# Minibinder mutants against an ArsR family transcriptional regulator

The target was an ArsR family transcriptional regulator from Candidatus Woesearchaeota archaeon.

Target sequence: MLQTRRKEIMGILEKQEMTLKQLAEHFAITPKEISEDLKHISQTIKAGHKKLVQRWAVCNSCGFVFKERKRLSRPTKCPECRSEDISEQKFSIQ

Starting minibinder sequence: QSLEFLRAIFNSPYFRTMIKEMKKLLREVEDEPGFRPYKERLEELLRIARETESPEELEKALDDLEDLYSDFNEAYERWKRRKAQQ

Predicted structure:
Amino acid sequence: MLQTRRKEIMGILEKQEMTLKQLAEHFAITPKEISEDLKHISQTIKAGHKKLVQRWAVCNSCGFVFKERKRLSRPTKCPECRSEDISEQKFSIQ
Amino acid sequence: QSLEFLRAIFNSPYFRTMIKEMKKLLREVEDEPGFRPYKERLEELLRIARETESPEELEKALDDLEDLYSDFNEAYERWKRRKAQQ
């Protein structure tokens, strides 16, 4: 079950960038469960010369990076410049 | 989530910048009694986050800090609009 889902996630992320919310909706599970799957996938793919690429949410106005923000939802306001123009976190495999 | 992982999140640039911003804006409204509960809640959440040995309690405190930030931003923007109308 988890092994099959993780293989499907890898296949998707090799073809496109996705948010945790998009993956969670696709598999009908929580974003937290997807986050755990991505942790395991990241370890597994190292042997195959592939890398889990993470694009953190970024403020488009000042470039502030929302690194290590715990919530998976889109940030609504930048704590550096207070802009609401924010690109949400995305994942892919390259 | 491990306690070590959650402590790293608390000390991350995101949380430090968010907390710094809230403190800065709370100083701007320090004479407004309606903002006192936000200041008190921030201080309590920071105390919990620094002192707790419970991963569950730390995780909740980090989540509550995000909620506080959201609620504070709404209250602050409302206050700014009222002040601009004077």
């Amino acid at each position: 079950m988890l092994q099959t889902r993780r293989k499907e996630i890898m296949g998707i992320l090799e073809k496109q960038e996705m948010t945790l919310k998009q993956l969670a909706e696709h598999f009908a599970i929580t974003p937290k469960e997807i986050s755990e799957d991505l942790k395991h996938i990241s370890q597994t793919i190292k042997a195959g010369h592939k890398k889990l690429v993470q694009r953190w949410a970024v403020c488009n106005s000042c470039g502030f990076v929302f690194k290590e923000r715990k919530r998976l939802s889109r940030p609504t306001k930048c704590p550096e410049c207070r802009s609401e123009d924010i690109s949400e976190q995305k994942f892919s495999i390259q | 989530q491990s306690l070590e992982f959650l402590r790293a999140i608390f000390n991350s640039p995101y949380f430090r910048t968010m907390i710094k911003e809230m403190k800065k804006l709370l100083r701007e409204v320090e004479d407004e009694p309606g903002f006192r509960p936000y200041k008190e809640r921030l201080e309590e959440l920071l105390r919990i986050a620094r002192e707790t040995e419970s991963p569950e309690e730390l995780e909740k405190a980090l989540d509550d800090l995000e909620d506080l930030y959201s609620d504070f931003n709404e209250a602050y923007e409302r206050w700014k609009r009222r002040k601009a109308q004077q």

All structures and binding outcomes described here were computed, not measured.

## 1. Asn73→Ala

Here Asn73→Ala was examined. Predicted binding was greatly diminished relative to the parent, the best design so far and at this point the starting sequence. Asn73, on the binder's fourth helix, had rested against target Lys77 and hydrogen-bonded to target Arg82. Alanine lacks the amide for that bond, which may explain why the mutant could not be placed reliably on the target.

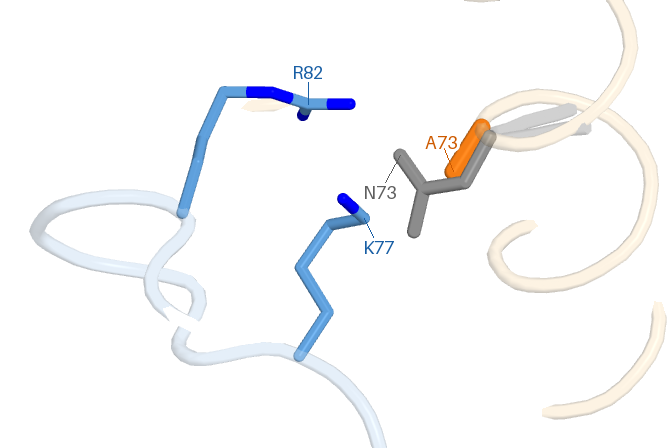
Asn73→Ala laid onto the parent's pose near target Lys77 and Arg82, with the old side chain in gray, the new one in orange and target residues in blue. In every panel, a dashed line is a polar contact in that particular model; the text counts only contacts that most of the models share.

## 2. Leu25→Tyr

Mutant Leu25→Tyr, set against the target, showed a loss in predicted affinity. Leucine on the binder's second helix had lain against target Arg82, and tyrosine did the same. The larger ring brought no new partner, and the contacts did not explain the loss.

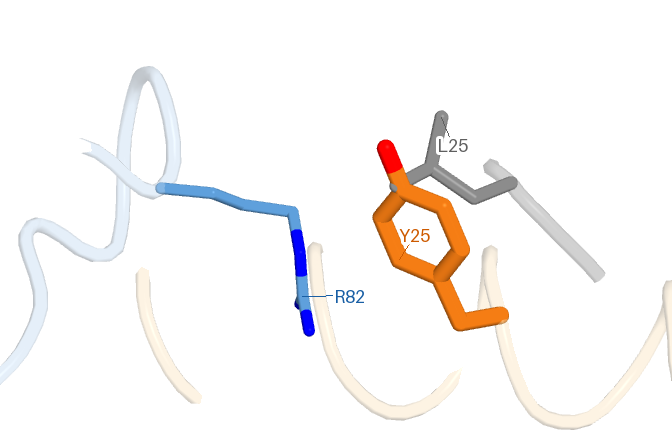
Leu25→Tyr beside target Arg82.

## 3. Glu66→Met

Consider Glu66→Met, which was predicted to worsen binding severely. In the parent, this fourth-helix glutamate formed a salt bridge with target Arg69 and leaned on target Arg71. The mutant had no dependable binding mode. Methionine offers similar length without the charge, so a site flanked by arginines probably needed the carboxylate.

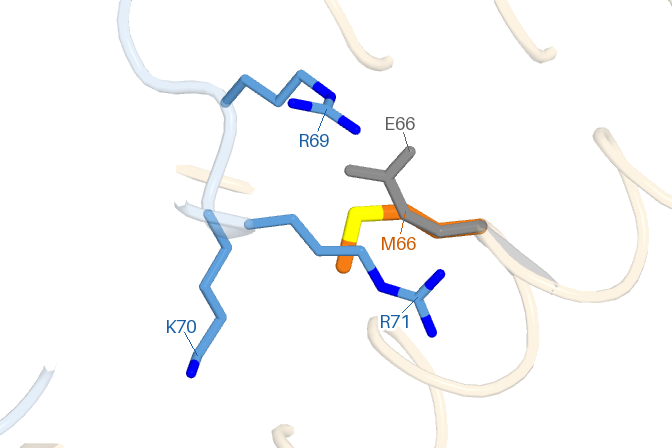
Glu66→Met laid onto the parent's pose, with target Arg69, Lys70 and Arg71.

## 4. Glu21→Trp

The next mutation was Glu21→Trp, and modelled binding was much reduced by it. Glu21, on the binder's second helix, had touched target Pro79 and Arg82 and formed a salt bridge with the arginine. With tryptophan, no convincing complex emerged. An indole can stack on arginine but cannot balance its charge, and the missing ion pair was a plausible cause.

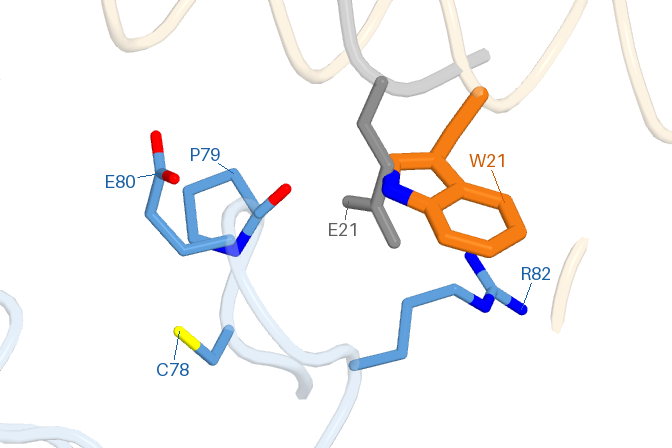
Glu21→Trp with target Cys78, Pro79, Glu80 and Arg82.

## 5. Asn73→Met

For mutant Asn73→Met, the prediction was a large loss in affinity. As with alanine, the binder's position on the target became uncertain. Methionine is long enough to reach toward target Lys77 but is a poor substitute for the amide that bonded to target Arg82. Restoring bulk alone was apparently not enough.

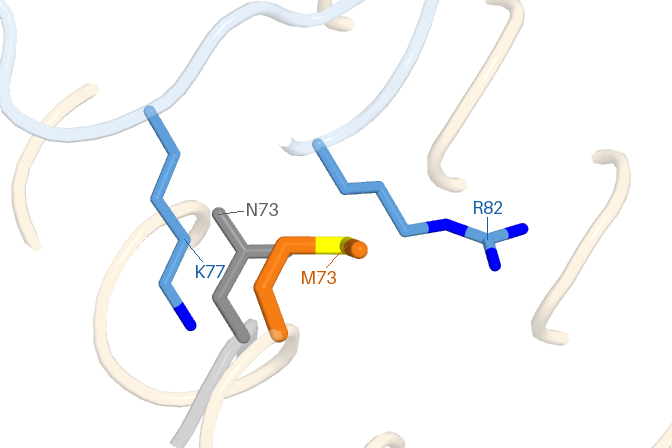
Asn73→Met near target Lys77 and Arg82.

## 6. Asn73→Ser

Asn73→Ser was expected to make binding far weaker. Serine still touched target Lys77 but made no hydrogen bond to target Arg82. Binder Tyr69 picked up contacts with target Lys77 and Cys78, including a hydrogen bond to the cysteine's backbone. Meanwhile, binder Glu21 stopped resting on target Pro79 and Arg82, and binder Glu77 lost its salt bridge to target Lys77. Together, the three substitutions suggested that position 73 needed both the polarity and the reach of asparagine.

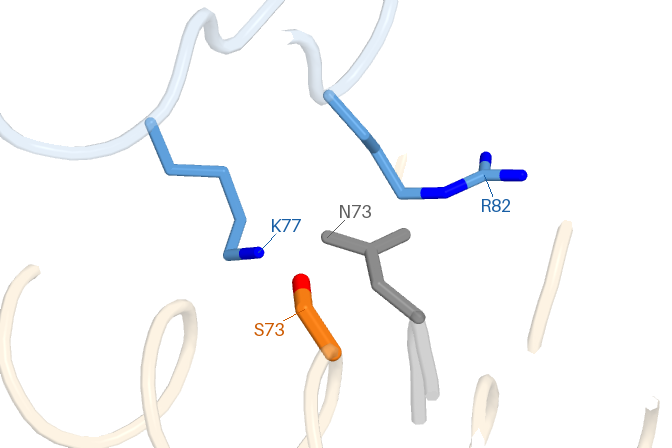
Asn73→Ser near target Lys77 and Arg82.

## 7. Ala75→Glu

Here Ala75→Glu was tested, and computed binding was diminished by it. Neither residue at this fourth-helix position kept a steady contact with the target, although neighbouring binder Tyr76 settled against target Arg82 in the mutant. The contacts gave no reason for the decline, but they showed that the added acid had found no partner on this basic surface.

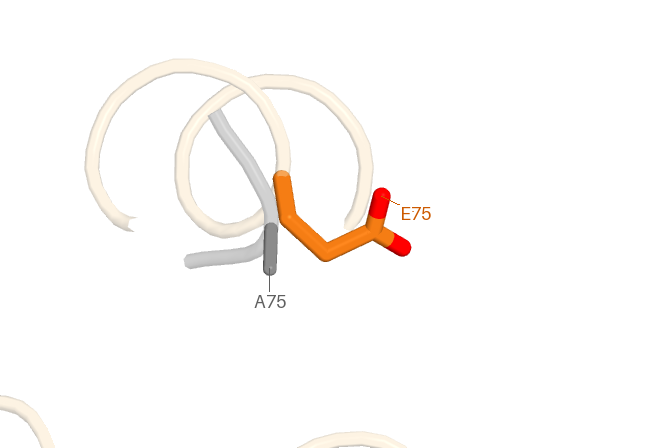
Ala75→Glu, with no target residue close enough to be drawn.

## 8. Tyr76→Pro

Mutant Tyr76→Pro gave a steep drop in predicted affinity. The tyrosine had only grazed target Arg82, yet without it no reliable complex was found. Proline lacks a backbone NH and tends to kink helices. The likelier cause was therefore distortion of the binder's fourth helix, which carried the nearby interface residues Asn73 and Glu77.

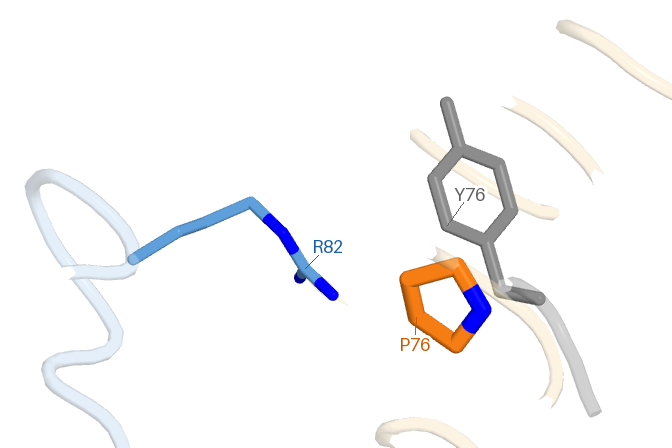
Tyr76→Pro laid onto the parent's pose beside target Arg82.

## 9. Ile9→Asp

Consider Ile9→Asp, which was predicted to improve binding. Isoleucine on the binder's first helix had made only glancing contact with target Glu68 and Lys70. Aspartate sat against Lys70, hydrogen-bonded to its backbone and formed a salt bridge with target Arg71. A short carboxylate seemed well suited to a loop offering both an exposed backbone and a positive charge.

Nearby, binder Phe5, Pro13 and Phe15 gained contacts with target Lys70, Lys67 and Arg71, respectively. Binder Leu6 left target Lys70, and binder Glu21 no longer lay against target Pro79 and Arg82, though its salt bridge remained. This mutant became the parent.

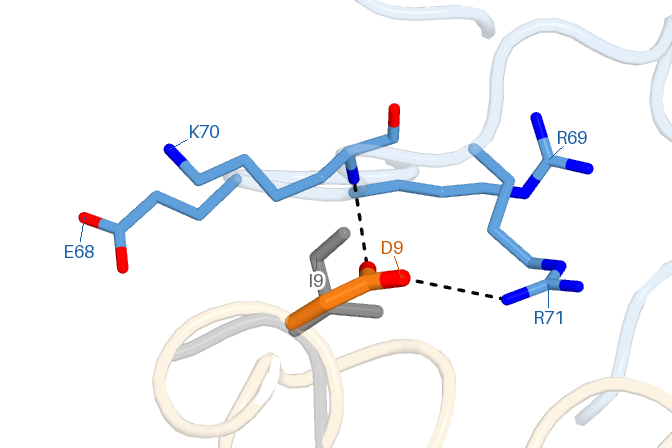
Ile9→Asp with the old binder laid onto the new pose, showing target Glu68, Arg69, Lys70 and Arg71.

## 10. Phe15→Tyr

Phe15→Tyr was examined in the new Asp9 parent. Predicted binding was sharply diminished by it. The phenylalanine, on the binder's second helix, had lain against target Arg71, whereas the mutant could not be positioned with confidence. Tyrosine adds only a hydroxyl, which may have lacked room or a bonding partner, but the contacts did not settle this.

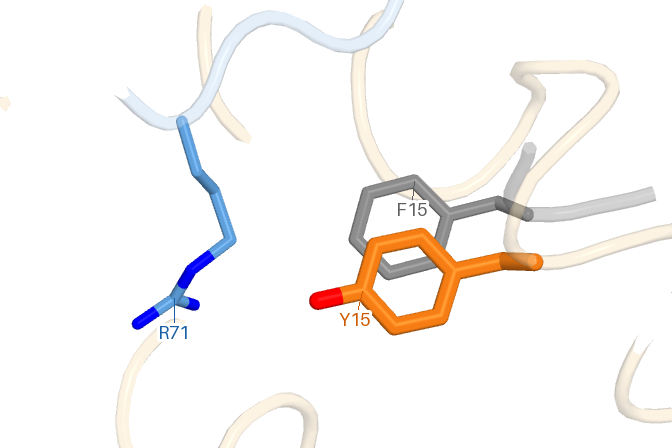
Phe15→Tyr beside target Arg71.

## 11. Glu21→Thr

Mutant Glu21→Thr showed a large loss in modelled affinity. In the parent, Glu21 touched target Glu80 and paired with target Arg82. Threonine, shorter and neutral, held no steady contact, and the binder shifted on the target.

Binder Phe5 moved from target Lys70 to Leu72, and binder Asp9 gained contact with target Arg71, including a backbone hydrogen bond. Binder Ser12 and Pro13 came away from target Glu68 and Lys67. Since both tryptophan and threonine removed the charge at position 21, the salt bridge probably helped to hold the binder in register.

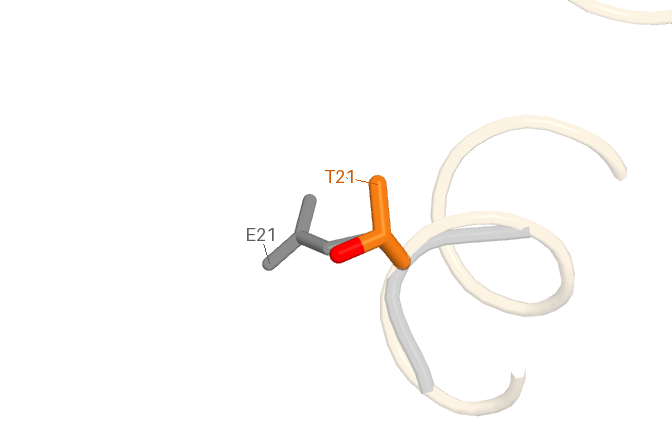
Glu21→Thr with the old binder laid onto the new pose and no target residue close enough to be drawn.

## 12. Glu59→His

Glu59→His was predicted to weaken binding greatly. This glutamate on the binder's fourth helix had paired with target Lys70 in the starting design, but in the current parent its salt bridge was to Lys39, on a target helix. Histidine is mostly uncharged at neutral pH and was unlikely to replace that attraction. No trustworthy arrangement was found for the mutant.

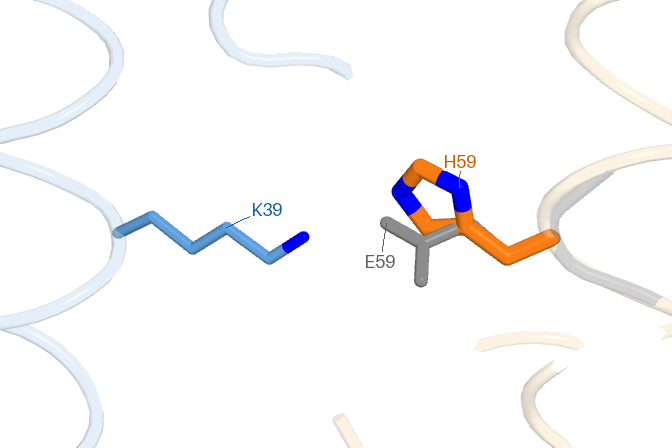
Glu59→His laid onto the parent's pose beside target Lys39.

## 13. Tyr14→Ser

Here the mutation was Tyr14→Ser, and expected binding was much diminished. Tyr14, on the binder's second helix, had bridged target Phe66, Arg69 and Pro79. The serine mutant had no well-defined placement. Serine keeps a hydroxyl but gives up the ring and its reach, so broad contact with this largely nonpolar patch was probably what mattered.

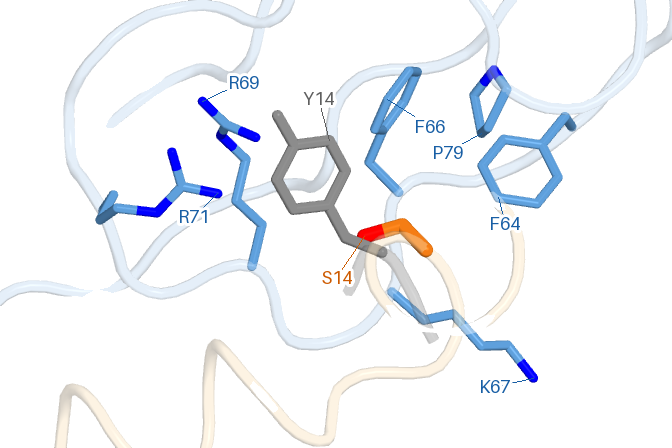
Tyr14→Ser with target Phe64, Phe66, Lys67, Arg69, Arg71 and Pro79.

## 14. Tyr69→Met

With Tyr69→Met, predicted affinity fell a long way. The tyrosine, on the binder's fourth helix, had rested on target Pro79 and hydrogen-bonded to its backbone. With methionine, the complex could not be modelled reliably. Proline rings pair well with flat aromatic faces, and a flexible, nonaromatic side chain may have been a poor replacement.

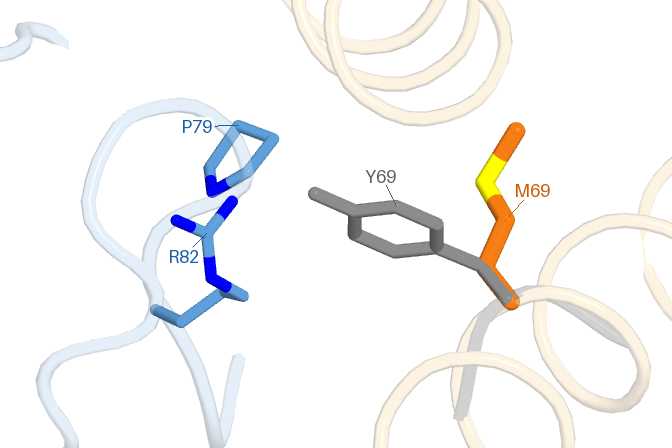
Tyr69→Met laid onto the parent's pose near target Pro79 and Arg82.

## 15. Asp9→Gln

Consider Asp9→Gln, which made predicted binding far worse. Glutamine still touched target Lys70 but lost both the hydrogen bond to its backbone and the salt bridge with target Arg71. Binder Ser12, Pro13 and Phe15 also lost their contacts with target Glu68, Lys67 and Arg71.

Gains elsewhere did not compensate: binder Tyr14 met target Phe64, binder Glu21 lay against target Arg82, and binder Asp63 made a backbone hydrogen bond with target Arg71. Aspartate had outperformed both isoleucine and glutamine, suggesting that a short acid was needed and polarity alone would not do.

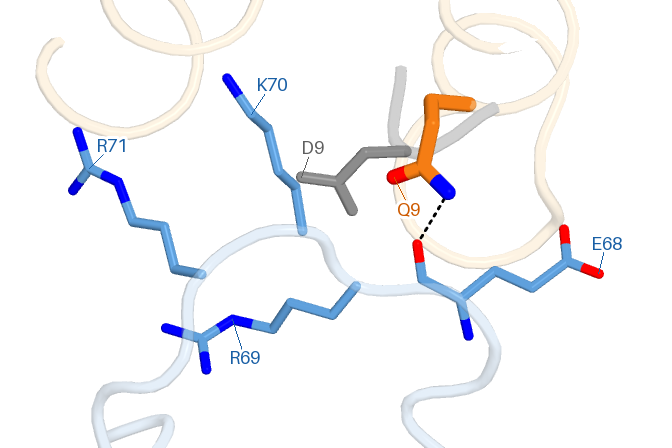
Asp9→Gln with target Glu68, Arg69, Lys70 and Arg71.

## 16. Thr17→Ala

Thr17→Ala was examined next, and computed binding was strongly reduced by it. Threonine on the binder's second helix had nestled among target Phe64, Pro79 and Glu80. The alanine mutant gave no credible complex. Removing the methyl and hydroxyl branches probably left this small space underfilled.

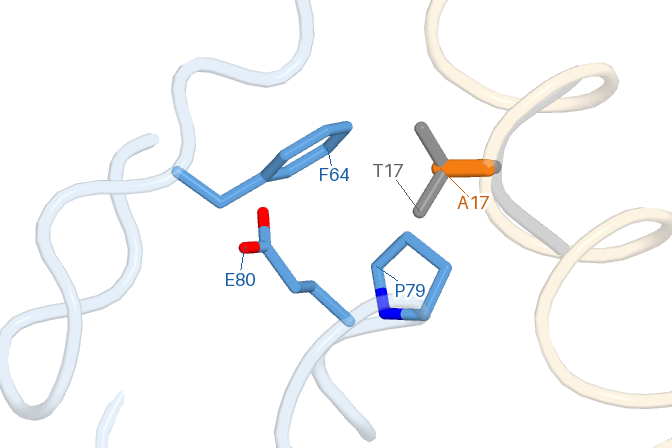
Thr17→Ala laid onto the parent's pose, with target Phe64, Pro79 and Glu80.

## 17. Tyr69→Trp

Mutant Tyr69→Trp, set against the target, showed a gain in predicted affinity. Tryptophan gave up tyrosine's hydrogen bond to the backbone of target Pro79, but kept contact with the proline and extended to target Lys77 and Arg82. Binder Glu21 and Tyr76 came to rest against that arginine, with Glu21 leaving target Glu80. Binder Asn73, which had only leaned on target Arg82 in the parent, regained its hydrogen bond to it.

Taken with the methionine result, this suggested that a broad aromatic face mattered more at position 69 than the hydroxyl. The mutation was kept.

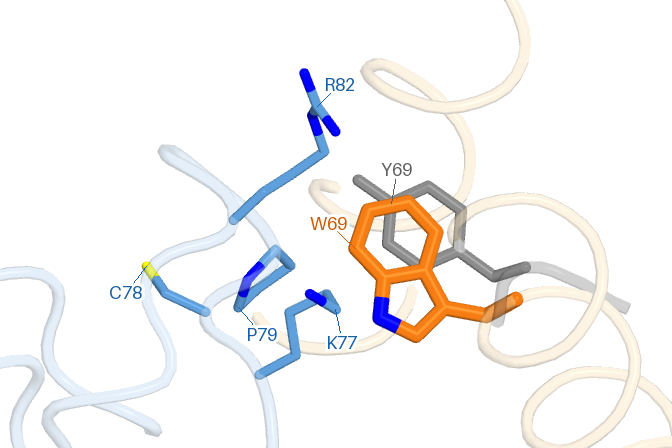
Tyr69→Trp with target Lys77, Cys78, Pro79 and Arg82.

## The resulting design

The best design carried Ile9→Asp and Tyr69→Trp. It was predicted to bind far better than the starting minibinder, with a confidently modelled interface.

Final sequence: QSLEFLRADFNSPYFRTMIKEMKKLLREVEDEPGFRPYKERLEELLRIARETESPEELEKALDDLEDLWSDFNEAYERWKRRKAQQ

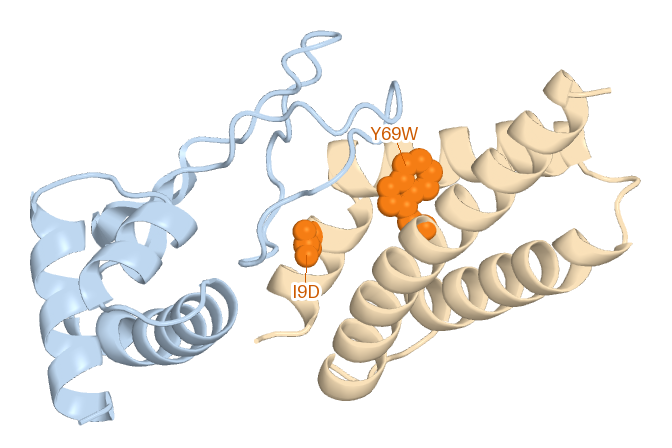
The whole final complex, with the target in pale blue, the binder in pale orange and the side chains that differ from the start as orange spheres.

## What the predictions favor

The target presented mainly basic loops around a nonpolar patch, and the predictions favored acids placed directly against its positive charges. These were binder Asp9 at the target's Lys70 backbone and Arg71, Glu66 at target Arg69 and Arg71, Glu21 at target Arg82, and Glu59 at target Lys39. Binder Asp63 and Glu77 also formed salt bridges, with target Arg71 and Arg82 respectively, but were never varied.

Around target Phe64, Phe66 and Pro79, the models favored aromatic rings at binder positions 14 and 69, with tryptophan the best tried at 69, and a branched threonine at 17. They also preferred binder Phe15 against target Arg71, and binder Leu25 and Asn73 against target Arg82.

The predictions argued against neutralizing the paired acids, shrinking the side chains on the nonpolar patch, or putting proline in the fourth helix. Tyrosine at binder position 15 or 25 was also disfavored, as was an added acid at 75, where it had no target partner.